# Fitting a minibinder to a universal stress protein

Our target is a universal stress protein family member from Micrococcales, possibly just one domain of it. The site is a strand near the end of the chain, together with the helices and loops around it.

Here is the target: MTIVVGYVPRREGLAALDAALAEAERARERLVVVNAVMAGERRDLADPRDVASLCRRLAEIGVPYELVQPSRGRSAAEELLAAVAEHRARLVVVGLRASQPLGSHPRSTVRQVLTEVGCDVLAVRPAVS

And here is our starting minibinder, 90 residues long: MSEEARELLRRLAEVVRRELPVEEMEERLPGEDTFPSPTEPWVGVDLKERITLEQLDRALDAIQRELGVDIAVLLGKGRVIIIAARPPRR

Predicted complex (target, then binder):
Amino acid sequence: MTIVVGYVPRREGLAALDAALAEAERARERLVVVNAVMAGERRDLADPRDVASLCRRLAEIGVPYELVQPSRGRSAAEELLAAVAEHRARLVVVGLRASQPLGSHPRSTVRQVLTEVGCDVLAVRPAVS
Amino acid sequence: MSEEARELLRRLAEVVRRELPVEEMEERLPGEDTFPSPTEPWVGVDLKERITLEQLDRALDAIQRELGVDIAVLLGKGRVIIIAARPPRR
Repeated sequence: MTIVVGYVPRREGLAALDAALAEAERARERLVVVNAVMAGERRDLADPRDVASLCRRLAEIGVPYELVQPSRGRSAAEELLAAVAEHRARLVVVGLRASQPLGSHPRSTVRQVLTEVGCDVLAVRPAVS
Repeated sequence: MSEEARELLRRLAEVVRRELPVEEMEERLPGEDTFPSPTEPWVGVDLKERITLEQLDRALDAIQRELGVDIAVLLGKGRVIIIAARPPRR
């Protein structure tokens, strides 16, 4: 079975990645990591050092994994939904910021995933620092 | 650890019962085979009715405000929600 995680280089993204890794290791499953900062209109804000850091972290994990670097034309939500469908994932893991409510924006990545995905969603929300 | 986890679970359950329309609740301590988090206390909640995302947000805000914890919420189909809580590392 496969677990999909949406990663961003922020505290909530790292928390989501950690939770997805823990479950993949427990269940002996594959991990598909979608680097959501590379998706859509926010792509030019991506920092190559964050990508390198993600790659270094993934090189040390104990489960099979795939890193998806989104190309142009798709939103983070669309990339997550596509990864779930392609890999028949049973779980998608996403991070939540405390300052960004689940129901806040109609086009939010998390809201769209919750509305459209056909598998369980694990939403991880670290305490405010 | 066991006593701290038990107290955290008790407080988590108390806040969740207050903030959500709970019909039934399952409470679990660390060390059980738990899907969303193998090392954290959690509650599984069967709701009397569907809730909005705004209602869920208010509950999560209350949990974090009162307990100061990281949260993982498993959202499946139907009325069952699993909420796991862990004190943040420093």

Nothing here is measured in an experiment; both the structures and the binding outcomes are computed. A script chooses the changes, always in the binder, and each trial starts from the running best.

## The paired strand and its neighboring helix

Trial 1 is V69I/A72I. Loop residue V69 grazes target A127, and strand residue A72 rests on target V124. What this variant does to predicted binding is reduce it sharply. I69 makes only glancing contact, while I72 adds target L122. Perhaps the branched side chains crowd the place where binder and target strands pair.

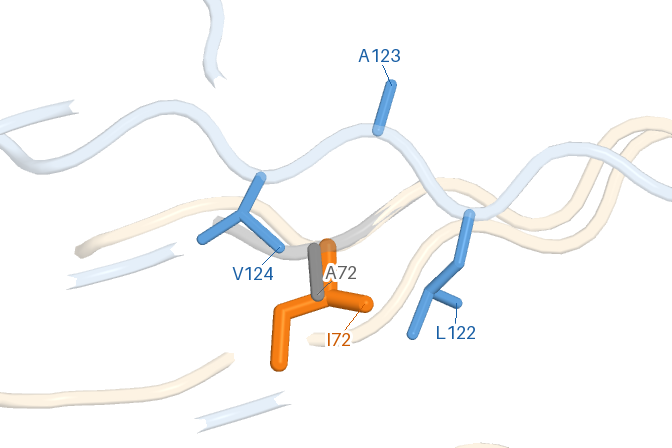
A72I beside target L122, A123 and V124, with the old side chain gray, the new one orange and target residues blue. Only one of the repeated predictions is pictured each time, with dashes for its possible hydrogen bonds; only those that persist from model to model count as bonds in the text.

For trial 2, consider L53M/Q64E, both in the binder's second helix. L53 lies against target L102, G103 and R111, and Q64 hydrogen-bonds to the backbone and side chain of target R125. Predicted affinity is lowered. M53 meets target L102 and L114. E64 forms a salt bridge with target R125, but its backbone partner becomes target V128, possibly a poor exchange.

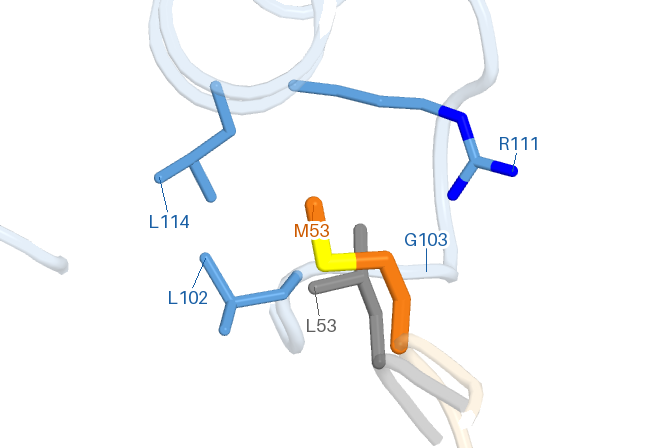
L53M with target L102, G103, R111 and L114.

Trial 3 is L29A/L75F. Loop residue L29 has no lasting target contact, while strand residue L75 touches target L114 and pairs with target V121 through the backbone. Here, predicted binding gets better, and we carry both changes forward. A29 stays off the target, and F75 keeps the old contacts while also leaning on target V121. The ring plausibly fills this hydrophobic patch more fully, though neither change is tested alone.

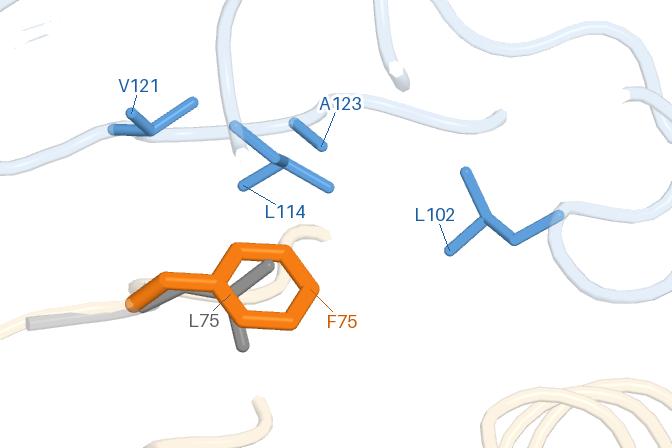
L75F among target L102, L114, V121 and A123.

Trial 4 is D70W/V73F/L74Y, all on the strand. D70 touches target P126 and bonds to the backbone of target A127, V73 pairs with target A123, and L74 covers target L122. What this does to modelled binding is reduce it greatly. The binder can no longer be placed reliably, so we can only suspect that three aromatics obstruct strand pairing.

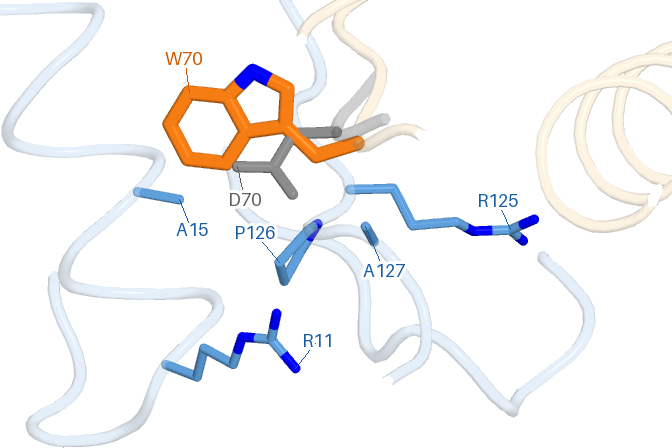
D70W near target R125, P126 and A127.

For trial 5, consider K48P/L53M/G76R. Loop residue K48 is off the interface, L53 touches target L102 and R111, and strand residue G76 brushes target D120. Predicted affinity is raised, and all three changes join the running best. P48 stays clear, M53 keeps the same partners, and R76 forms a salt bridge with target D120. Elsewhere, binder P36 gains target E23, and binder Q64 bonds to the backbone of target P126. The new charge pair is an appealing explanation, but proline stiffening the loop could also contribute.

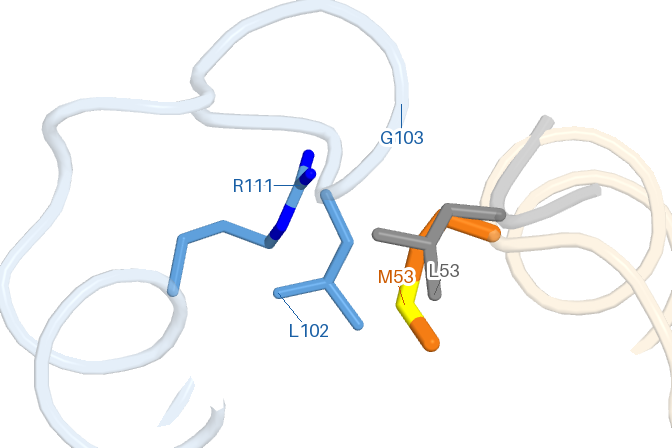
L53M beside target L102, G103 and R111.

Trial 6 is L60K/V69I/F75Y. Helix residue L60 grazes target L96 and R125, V69 grazes target A127, and F75 sits on target L114 and V121. With this trio, predicted binding gets much worse. K60 and I69 lose touch, Y75 shifts its packing from target V121 to A123, and binder P36, M53 and D57 shed contacts. Charge and a hydroxyl may be unwelcome in these greasy surroundings.

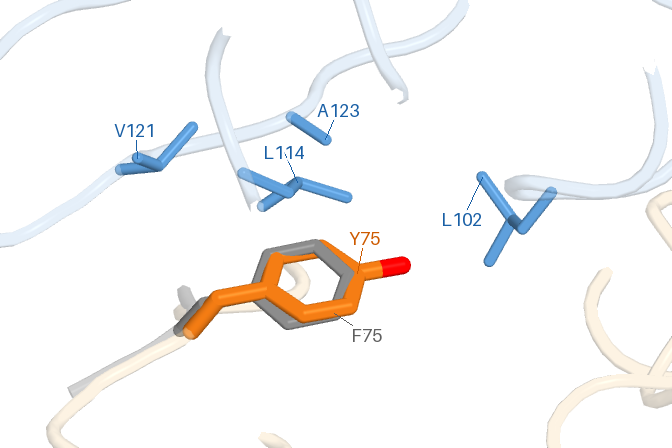
F75Y among target L102, L114, V121 and A123.

## The flanking loop and the polar contacts

Trial 7 is P38K/V45A. Loop residue P38 rests on target helix residues D18 and A19, while V45, in another binder strand, is off the interface. What this pair does to predicted binding is reduce it. Neither new residue holds a target contact, and binder P36 and Q64 lose some packing. Either a looser loop or a less well filled binder core could be responsible.

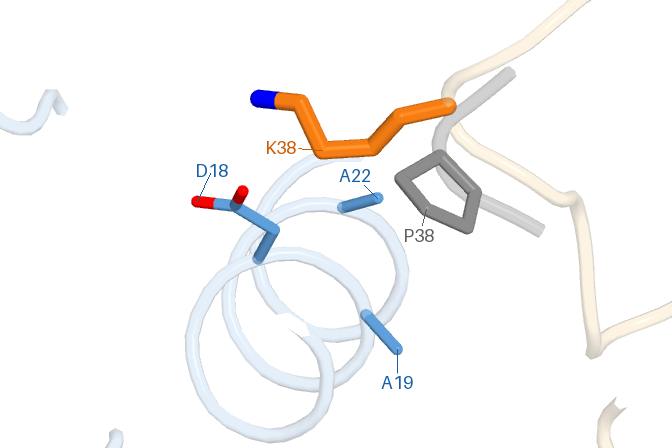
P38K with target D18, A19 and A22.

For trial 8, consider P36V/Q64E/F75I. P36 touches target E23 and L122, Q64 bonds to target R125 and P126, and F75 covers target L114 and V121. Computed affinity is lowered. V36 only skims target E23, E64 again takes up target R125 and V128, and I75 stops packing against target V121. Unlike glutamine, charged glutamate cannot donate a side-chain hydrogen bond, which may add to the cost of thinner packing.

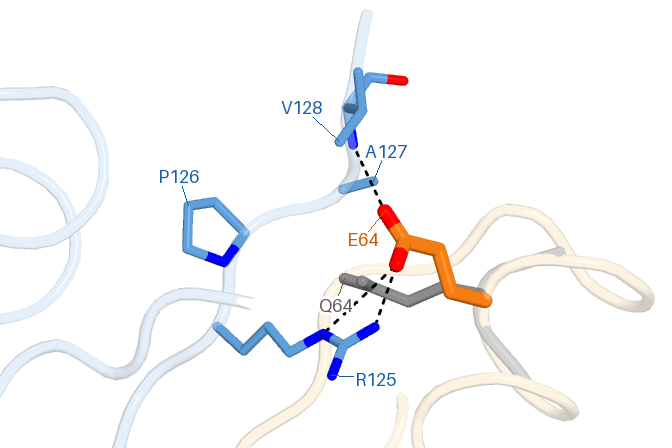
Q64E alongside target R125 through V128.

Trial 9 is F35M/P38K/E49R, all in loops. Only P38 has steady partners, target D18 and A19. When it comes to these changes, predicted binding stays about where it was. M35 brushes target E23 and L122, K38 reaches target R26, and R49 stays clear. Gains and losses across the interface may cancel.

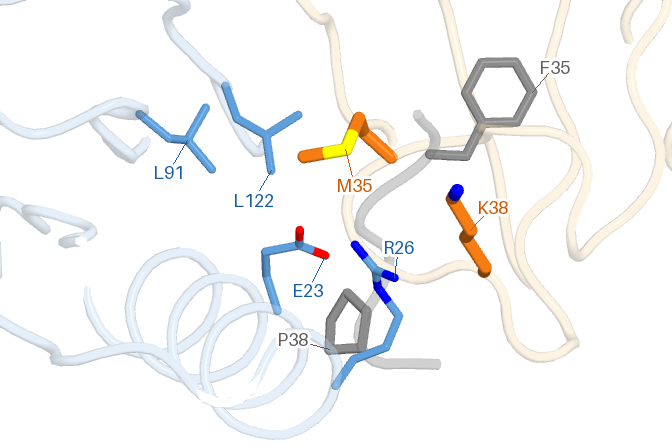
P38K and F35M near target E23, R26, L91 and L122, with the old binder overlaid on the new pose.

Trial 10 is D57F/Q64V/K77R. Helix residue D57 nestles against target P101 and L102 and bonds to the target backbone at L102 and G103. Q64 bonds to target R125 and P126, and K77 grazes target D120. What this does to expected binding is reduce it severely. F57 now touches target L96, V64 touches target R125 and A127, and R77 holds nothing. The hydrogen bonds from both helix positions are gone, and hydrophobic contact probably cannot replace them.

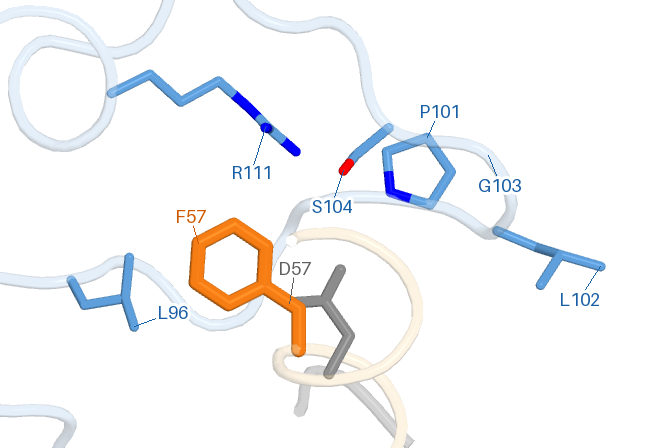
D57F with target L96, P101, L102 and G103.

## The strand's middle and the outlying loops

For trial 11, consider I71D/A72Y/V73L. The backbones of I71 and V73 pair with target R125 and A123, and A72 sits against target L122 and V124. Predicted affinity is lowered dramatically. No dependable bound arrangement emerges to explain why, though added charge and bulk could well disrupt this strand.

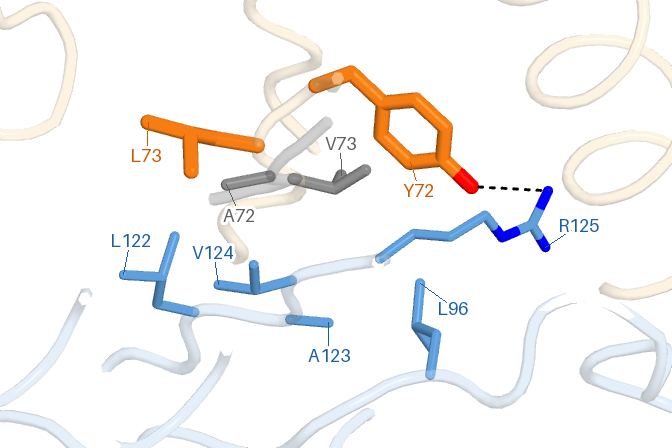
A72Y and V73L with target L96 and L122 through R125.

Trial 12 is M25V/E32D, at loop positions with no persistent target contact. Modelled binding stays essentially where it was. Neither replacement engages the target. Binder F35 picks up target E23 and L91 as binder P36 releases target E23, apparently an even trade.

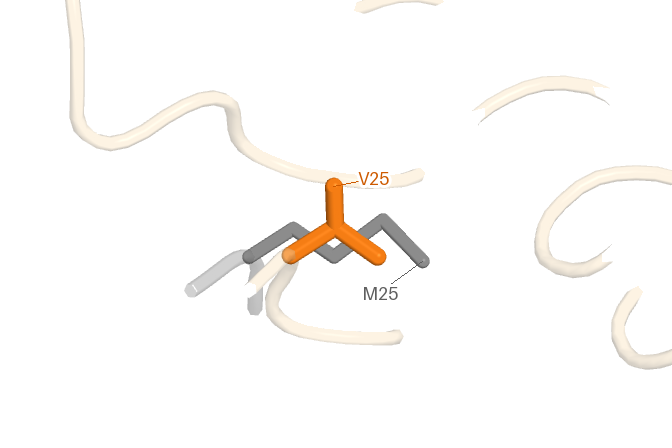
M25V, with no target residue near enough to draw.

Trial 13 is E49R/I51S, again at loop positions off the interface. What this variant does to predicted binding is reduce it. The new residues also stay clear, while binder F35 gains packing and binder P36 and Q64 lose some. The contacts offer no clear explanation; perhaps isoleucine supports the binder's own fold.

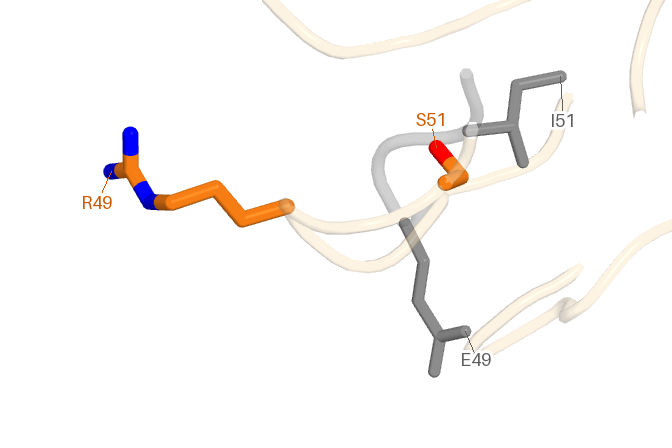
E49R and I51S, with the old binder overlaid on the new pose and no target residue within drawing range.

## The hydrophobic patch and the rim

For trial 14, consider D33G/I71L/F75L. The backbone of D33 bonds to target R26, I71 pairs with target R125, and F75 covers target L114 and V121. Predicted affinity is lowered. Strand pairing survives, but G33 loses its bond, and L75 lies against target L102 and L114, no longer covering V121. A floppier loop and the missing ring may both matter.

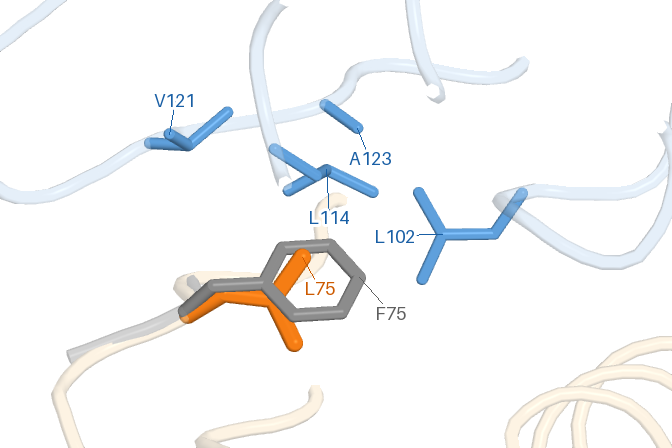
F75L among target L102, L114, V121 and A123.

Trial 15 is M53L/Q64E/F75I. M53 touches target L102 and R111, Q64 bonds to target R125 and P126, and F75 covers target L114 and V121. Here, computed binding gets worse. L53 makes only light contact, E64 trades its hydrogen bonds for a salt bridge to target R125 and a touch on V128, and I75 gives up packing against target V121. These losses probably add up.

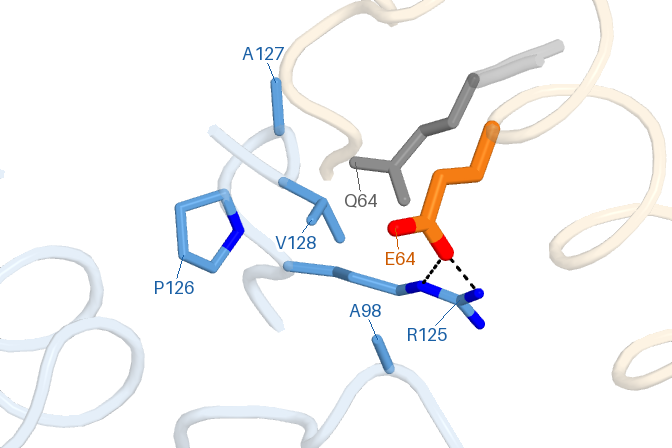
Q64E near target A98 and R125 through V128.

Trial 16 is P38K/E40Q. P38 rests on target D18 and A19, and its loop neighbor E40 has no steady partner. What this does to predicted binding is essentially nothing. Neither new residue holds the target, so this proline seems dispensable, which points suspicion at V45A in trial 7.

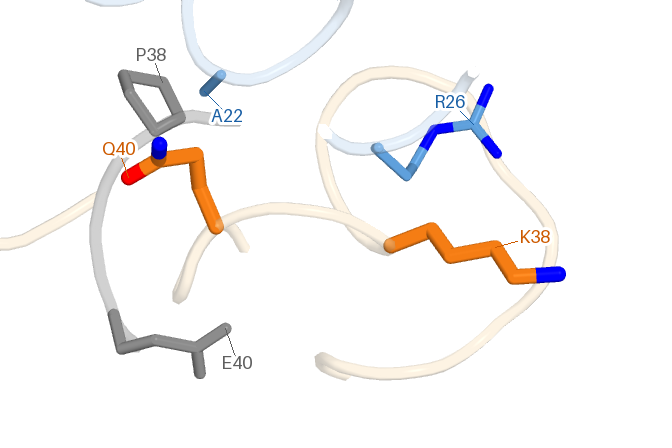
P38K and E40Q near target A22 and R26, with the old binder overlaid on the new pose.

For trial 17, consider S37D/L56M/V73F. S37 grazes target A22, L56 grazes target L102, and V73 pairs with target A123. Modelled affinity is lowered. D37 meets target A22 and R26, M56 remains marginal, and F73 adds target L96. But binder Q64 loses its bond to the target R125 backbone, and binder F75 its packing on target V121. The extra bulk may nudge the interface out of position.

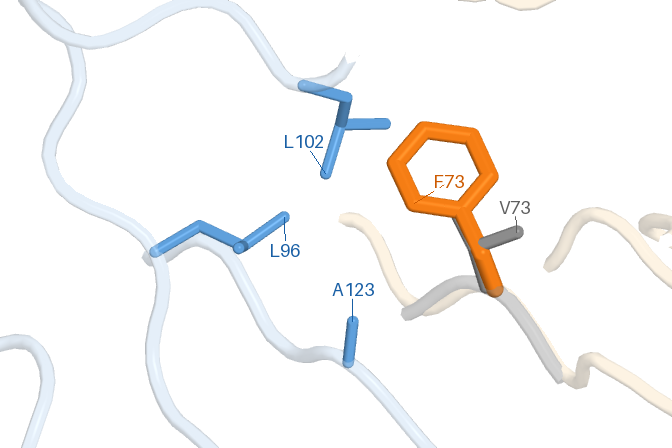
V73F with target L96, L102 and A123.

## The whole interface

The overall best comes from trial 5. It carries L29A/K48P/L53M/L75F/G76R and is predicted to bind far better than the start, with a confidently modelled interface.

Its sequence is: MSEEARELLRRLAEVVRRELPVEEMEERAPGEDTFPSPTEPWVGVDLPERITMEQLDRALDAIQRELGVDIAVLFRKGRVIIIAARPPRR

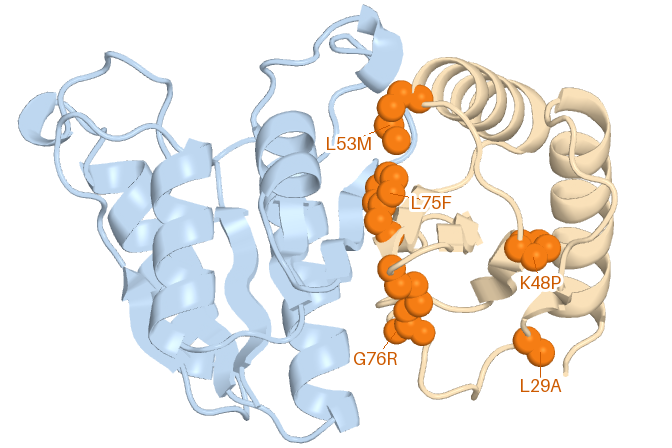
The final complex, with the target pale blue, the binder pale orange and side chains that differ from the start as orange spheres.

So what does this target want? Our changes come in groups, so preferences at single positions are inferences. The predictions favor a binder strand whose backbone at 71, 73 and 75 pairs with target R125, A123 and V121. Along that strand, they favor small alanine at 72, compact valine at 73, phenylalanine at 75 over target L114 and V121, and arginine at 76 facing target D120.

On the binder helix, they favor a hydrophobic residue such as methionine at 53, with aspartate at 57 and glutamine at 64 bonding to the target backbone. Binder D61, never varied, supplies a salt bridge to target R125. The loops are more forgiving, at least at binder positions 25, 32, 38 and 40. The predictions steer us away from crowding the middle of the strand, giving up the helix's hydrogen bonds, and removing hydrophobic side chains that may hold the binder itself together.